The target is a DUF1287 domain-containing protein from the Terrabacteria group.

Target sequence: MPPSPVEQISAEERNKYDHVVIGARGEVQRQVMYDATYRQIDYPNGDVPPEVGACTDVVVRAYRNAGIDLQQLVHEDMQANFQQYPQNWGLNGTDSNIDHRRVPNLVKFFQRHGQTITTSTDEEQLTKWQWGDVVFWRFSNGLDHCGIVSDRTSDDGLPLVIHNAGMAREEDCLNRWEITGHYRYP

Starting minibinder: SKKEEERYDLYEGIEFLLVILEEELPSEEFEELVQEFKEAKDEDDEPAIKLLKKLKKIVYEVMRK

Folding the sequences together gives this model.
Amino acid sequence: MPPSPVEQISAEERNKYDHVVIGARGEVQRQVMYDATYRQIDYPNGDVPPEVGACTDVVVRAYRNAGIDLQQLVHEDMQANFQQYPQNWGLNGTDSNIDHRRVPNLVKFFQRHGQTITTSTDEEQLTKWQWGDVVFWRFSNGLDHCGIVSDRTSDDGLPLVIHNAGMAREEDCLNRWEITGHYRYP
Amino acid sequence: SKKEEERYDLYEGIEFLLVILEEELPSEEFEELVQEFKEAKDEDDEPAIKLLKKLKKIVYEVMRK
């Protein structure tokens, strides 16, 4: 594995973005298996069983390690601004069990409250990719995917990404699929 | 409805695992799973639930290597 600058920082000196990376890497360490099954969970600070998760749960759990509860934030923003959010499911309202676990809702949340950054990975743009950033992709079948930009860098100069596409991995996959979004939050 | 929401998530879960397995399995084996999904779409969710469990096992075996 390439070196990790964040792991050389003491826990007391880490910032929120460092904690996001550490939180996401915890998914890889626990070998979290992909499972997007709908589950009724607590609110706030609800989570699915720790051994499983969807791709969005890597992001949610990463932010939880930084003291940020995306379940609550996304749900409350959707309650107050429901018409701003995607209407892909024909629902009349919000659902705290799943709102934060759907990629289109996370995308809208980060567009509304985060910083929108380049989706280009051209060499001159690579410095804009910082660890702790959230990346979104579209698969060839049209489904959405997401991950956390790592503090580790490949030999080609691209950041690794922590994501779950079957099992949680930290790997050289930034350019594996079409990048549809890149955000920094807060 | 809640039932419609759960079906949506079930089918999306299957589709997600299929896109992952397309790059990991021989084409013939993959196409058999795609056909199984097409046949599992029914008013009864049980065939799709069984397929999802089968796909999770295949992904587990592939990813452990």
């Amino acid at each position: 594995m390439p070196p990790s600058p964040v792991e050389q920082i003491s826990a007391e000196e880490r910032n929120k973005y460092d904690h996001v990376v550490i939180g996401a890497r915890g998914e890889v360490q626990r070998q979290v298996m992909y499972d997007a099954t709908y589950r009724q969970i607590d609110y706030p600070n609800g989570d699915v069983p720790p051994e499983v998760g969807a791709c969005t749960d890597v992001v949610v759990r990463a932010y939880r390690n930084a003291g940020i509860d995306l379940q609550q934030l996304v749900h409350e923003d959707m309650q107050a601004n429901f018409q701003q959010y995607p209407q892909n499911w024909g629902l009349n309202g919000t659902d705290s069990n799943i709102d934060h676990r759907r990629v289109p809702n996370l995308v809208k949340f980060f567009q509304r409250h985060g910083q929108t950054i380049t989706t280009s990975t051209d060499e001159e743009q690579l410095t804009k990719w910082q660890w702790g950033d959230v990346v979104f992709w579209r698969f060839s079948n049209g489904l959405d995917h997401c991950g956390i930009v790592s503090d580790r860098t490949s030999d080609d100069g691209l950041p690794l990404v922590i994501h779950n596409a079957g099992m949680a991995r930290e790997e050289d996959c930034l350019n594996r699929w079409e990048i549809t979004g890149h955000y920094r939050y807060p | 409805s809640k039932k419609e929401e759960e079906r949506y998530d079930l089918y999306e879960g299957i589709e997600f695992l299929l896109v992952i397995l397309e790059e990991e399995l021989p084409s013939e084996e993959f196409e058999e799973l795609v056909q199984e999904f097409k046949e599992a779409k029914d008013e009864d969710d049980e065939p799709a639930i069984k397929l999802l469990k089968k796909l999770k096992k295949i992904v587990y075996e592939v990813m452990r290597k």

All structures and outcomes here are computed rather than measured, with each change judged from a predicted model of the interface.

In round 1, the binder change M63A is likely detrimental to binding, relative to the starting design. M63, on helix 3, lies against the target's G166 and M167. Alanine keeps the M167 contact and a backbone hydrogen bond to target R169 but no longer reaches G166, so it probably covers too little of this patch. The starting design remains the incumbent.

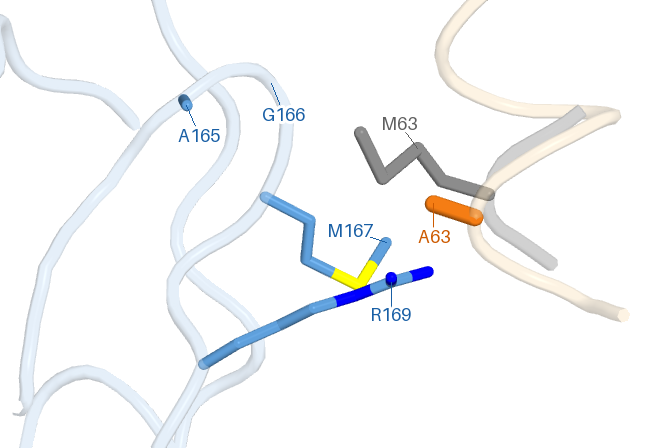
M63A beside target G166, M167 and R169, with the old side chain gray, the new one orange and target residues blue. Only one of the repeated predictions is pictured each time, with dashes for its possible hydrogen bonds; only those that persist from model to model count as bonds in the text.

Round 2 tries E5R, and here predicted binding holds steady. On helix 1, glutamate forms a salt bridge with target R102 but sits near the like-charged D95. Arginine reverses that arrangement, plausibly an even trade. E5 stays.

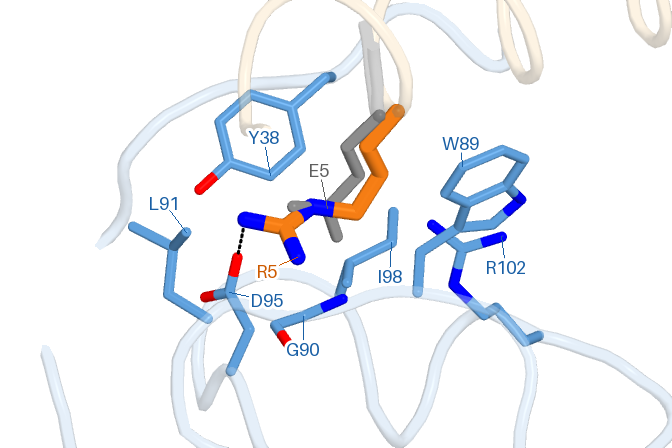
E5R among target W89, L91, D95 and R102.

Round 3 combines F16D, Y60W and M63S; modelled binding is greatly diminished. The variant cannot be placed reliably, so its contacts are unknown. Binder F16 had nestled among target Y34, F139, H145 and A165, where burying a carboxylate should be costly, but no single change can be blamed. None is kept.

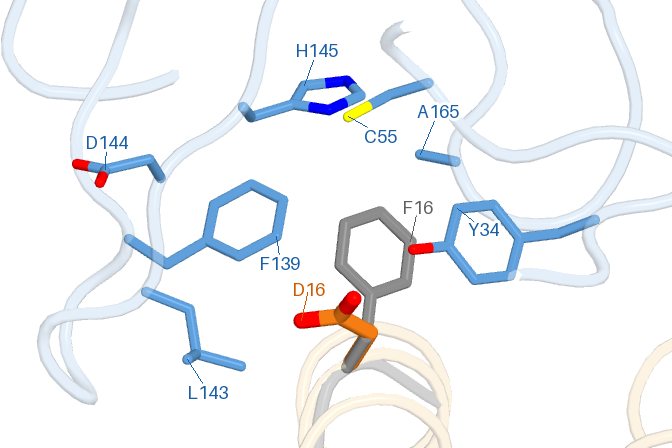
F16D laid onto the earlier design's pose, with target Y34, F139, H145 and A165.

Were the binder to take on round 4's E12S, V19Q and Y60I, the expected result would be a large loss of binding. Again there is no trustworthy pose. In the incumbent, E12 meets target L143, V19 meets target F139 and N141, and Y60 meets target M33. Disturbing them together may remove too much packing, and the set is dropped.

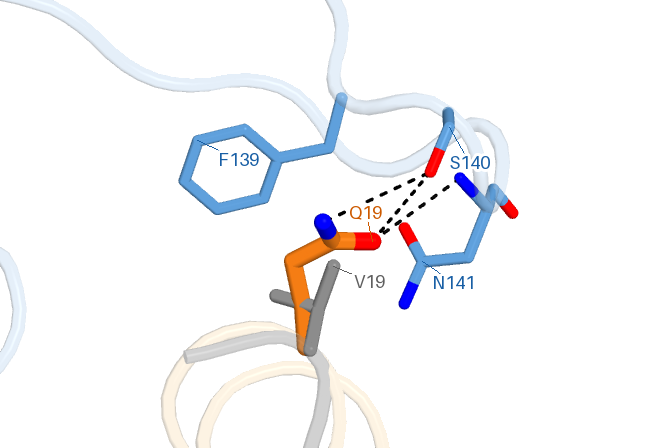
V19Q with target F139, S140 and N141.

Round 5's E6M, L52I and M63S variant shows poorer predicted binding. Binder position 6 still rests on target Y38, position 52 loses a faint contact with target T37, and S63 has the same reduced contacts as alanine did. That resemblance makes M63S the natural suspect, though it is not isolated. The incumbent stands.

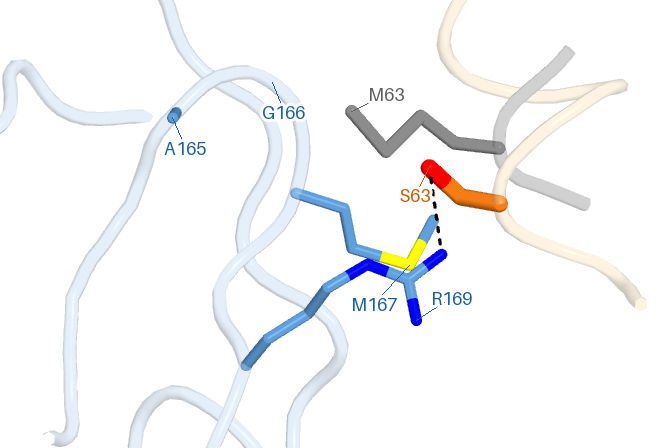
M63S near target G166, M167 and R169.

In round 6, E24Y is likely to be highly beneficial for binding. The helix 1 glutamate had no stable partner, and tyrosine only grazes target R169. Elsewhere, binder K2, F16 and Y60 pick up target Y38, C55 and M167, respectively. The local contact hardly explains so large a gain. This becomes the incumbent.

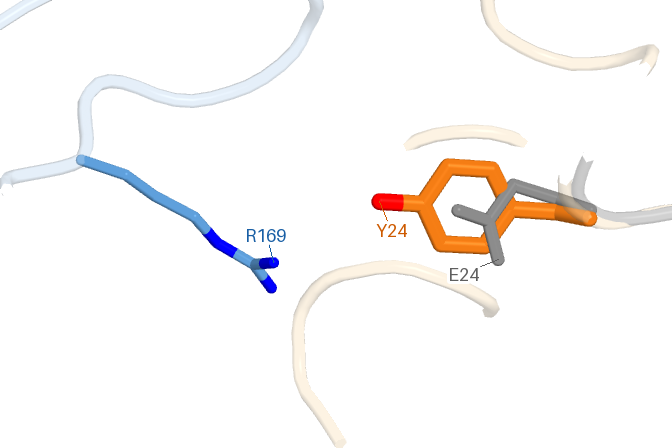
E24Y and target R169.

Round 7 brings I20G, which raises predicted binding. Isoleucine sat against target F139 and A165, whereas glycine just brushes A165. Binder F16, V19 and E23 now reach target L143, W177 and R176, respectively, while binder K2 leaves target Y38 and binder E5 leaves target L91 and the repulsive D95. Glycine usually destabilizes a helix, but removing bulk may let this one settle differently. G20 is carried forward.

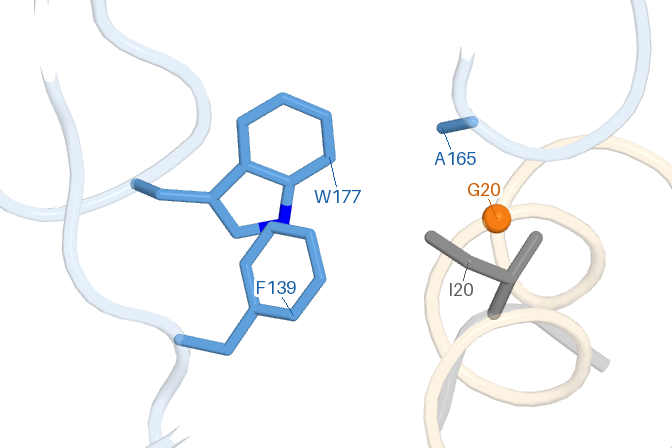
I20G with target F139, A165 and W177.

Round 8's mutant is E12T; modelled binding is preserved. Threonine loosens the contact with target L143, suggesting that little depends on glutamate's longer reach. The incumbent keeps E12.

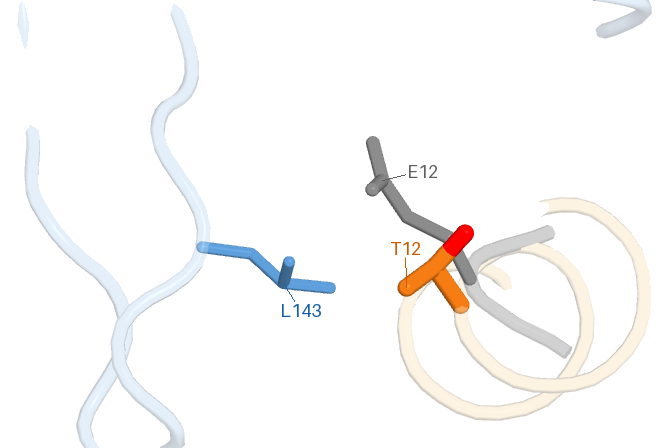
E12T beside target L143.

Adopting F16V, K53E and Y60K in round 9 would leave expected binding about the same. V16 retains target Y34 and A165 but gives up C55, F139, L143 and H145. K60 keeps target M33 but not M167, and binder position 53 has no lasting contact either way. New contacts from binder L17, V59 and R64 to target G166, M167 and Q31, respectively, may compensate. The set is not kept, but the F16 ring looks dispensable.

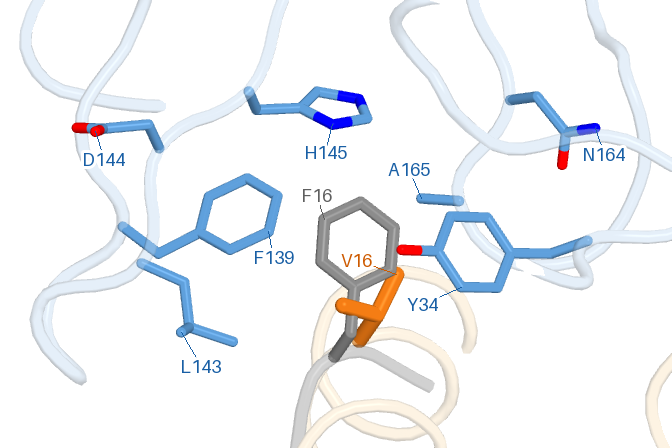
F16V among target Y34, F139, L143, H145 and A165.

The V19I, E23Y and Y60L variant of round 10 shows weaker computed binding. I19 keeps target F139 and W177, Y23 adds target W177 to R176, and L60 holds target M33 while losing M167. Crowding near W177 or losing an acid beside R176 could contribute, but the contacts don't settle it. All three are discarded.

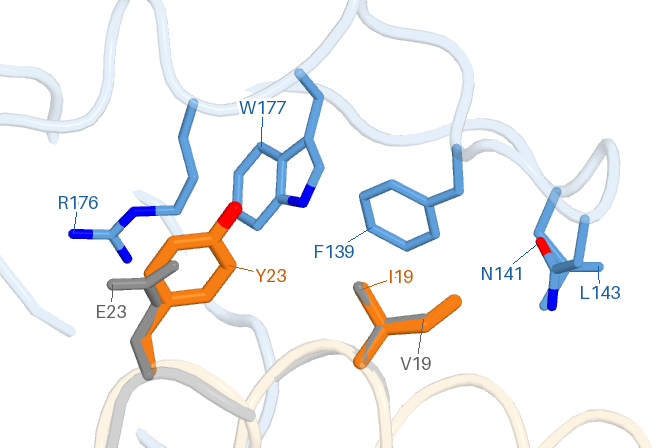
V19I and E23Y with target F139, R176 and W177.

In round 11, D9E, E15M and F16V together are likely beneficial for binding, relative to the incumbent. The longer E9 hydrogen bonds to the backbone of target Y38, which aspartate only skimmed. M15 turns glancing contacts with target N141 and L143 into real packing, as suits a flexible nonpolar chain. V16 again keeps only target Y34 and A165, while binder L17 gains target G166. The credit cannot be divided, and all three enter the incumbent.

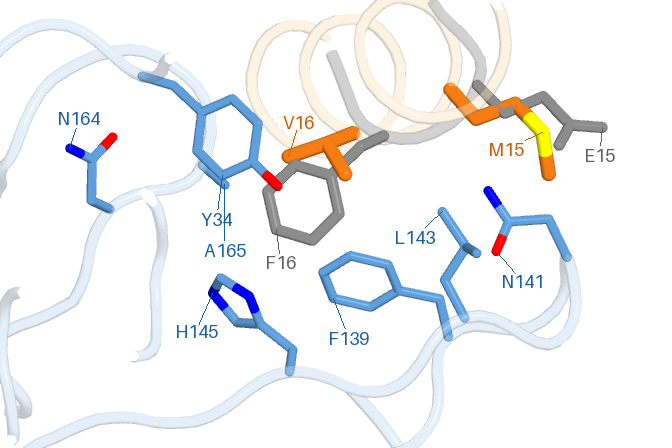
F16V and E15M with target Y34, N141, L143 and A165.

Round 12 tests R64T, which keeps predicted binding level. Either side chain leans on target M167, so the charge seems unnecessary. Binder Y60 loses target M33, and binder M63 shifts its packing from target G166 to R169, without apparent net cost. R64 remains.

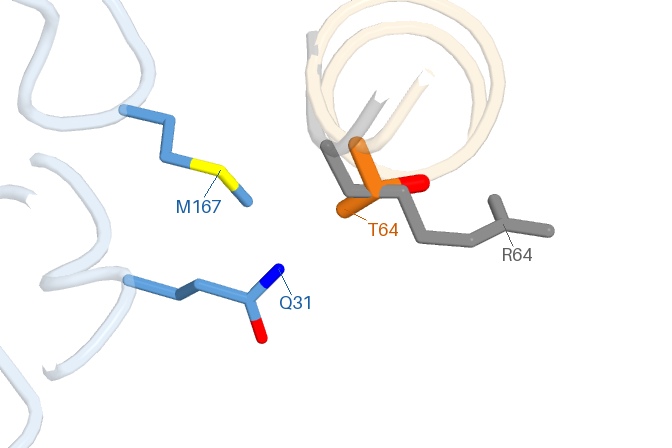
R64T with target Q31 and M167.

Round 13's mutant carries Y8G, L17R and M63Q; computed binding is maintained. G8 gives up a marginal contact with target L143. R17 loses target G166 but stays on Y34 and hydrogen bonds to its backbone. Q63 also loses G166, yet lies against target M167 and R169, with hydrogen bonds to both. Binder V59 loses target M33. Long polar side chains may be offsetting lost packing with hydrogen bonds. The incumbent is unchanged.

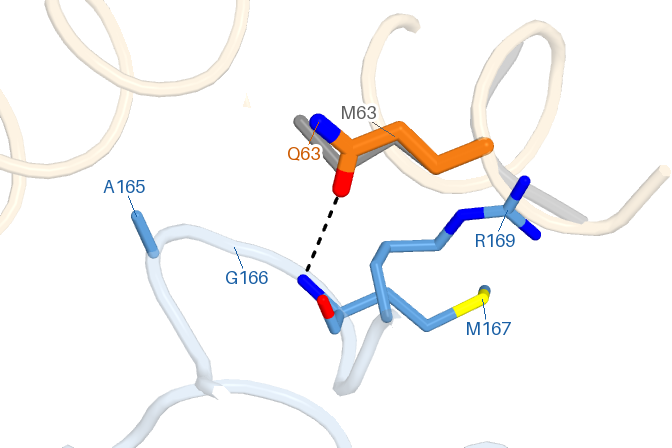
M63Q alongside target G166, M167 and R169.

Were the binder to take on K56R in round 14, no real change in binding would be expected. Lysine lightly touches target M33, Y34 and D35, while arginine makes a salt bridge with D35. The cost of stripping water from the charges may cancel the benefit. K56 is retained.

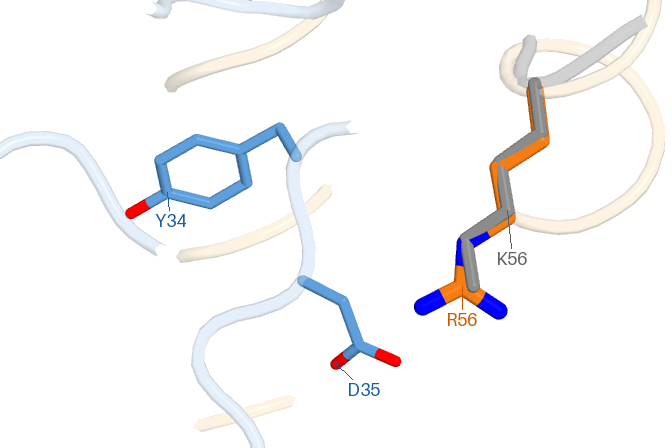
K56R near target Y34 and D35.

Round 15's V59F variant shows poorer modelled binding. Valine fits against target M33 and G166, while phenylalanine leaves M33 and spreads over A165, G166 and M167. Binder M63 moves from G166 onto target R169 but loses its backbone hydrogen bond there, and binder R64 loses M167. The ring probably displaces its helix 3 neighbours, and V59 stays.

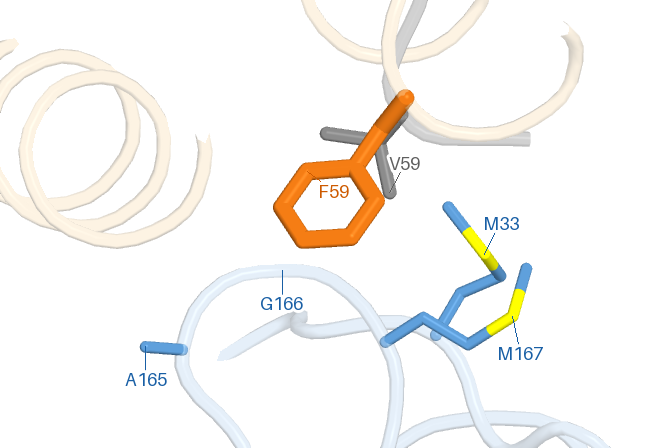
V59F with target M33, A165, G166 and M167.

Round 16 introduces E9W, and here predicted binding stays steady. Tryptophan exchanges the hydrogen bond to target Y38 for packing against A36, T37 and I98, while binder E12 gains packing and a hydrogen bond with target Y34. The two arrangements appear comparable, and E9 is kept.

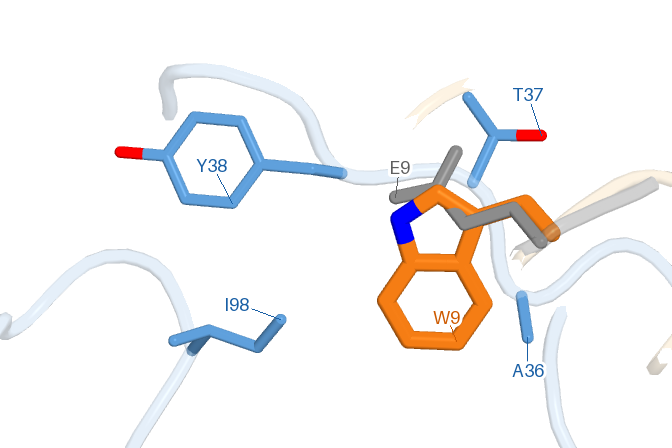
E9W among target A36, T37, Y38 and I98.

The best design overall comes from round 11. It carries D9E, E15M, F16V, I20G and E24Y, has a confidently modelled interface, and is predicted to bind far better than the start.

Final sequence: SKKEEERYELYEGIMVLLVGLEEYLPSEEFEELVQEFKEAKDEDDEPAIKLLKKLKKIVYEVMRK

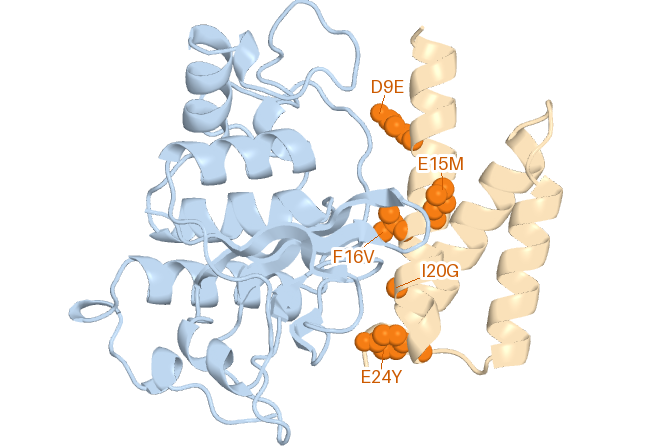
The final complex, with the target pale blue, the binder pale orange and side chains that differ from the start as orange spheres.

Against this target, the predictions favor a largely nonpolar face on binder helix 1: M15 on target N141 and L143, V16 and L17 around target Y34, A165 and G166, and V19 on target F139 and W177. The clearest individual gains come from glycine at binder position 20 and tyrosine at 24, which in the final model hydrogen bonds to target R169 and E171. On the flanks, binder E9 reaches the backbone of target Y38 and binder E23 meets target R176.

On helix 3, they favor a compact V59 against target M33 and G166, and a long side chain at binder position 63 that covers target M167 while keeping the backbone hydrogen bond to R169. Binder positions 5, 9, 12, 56 and 64 each tolerate the single substitution tried, and new salt bridges bring no clear gain. The predictions argue against a short residue at 63, a bulky ring at 59 and, less certainly because those changes came in groups, an acid at 16 or a polar residue at 19.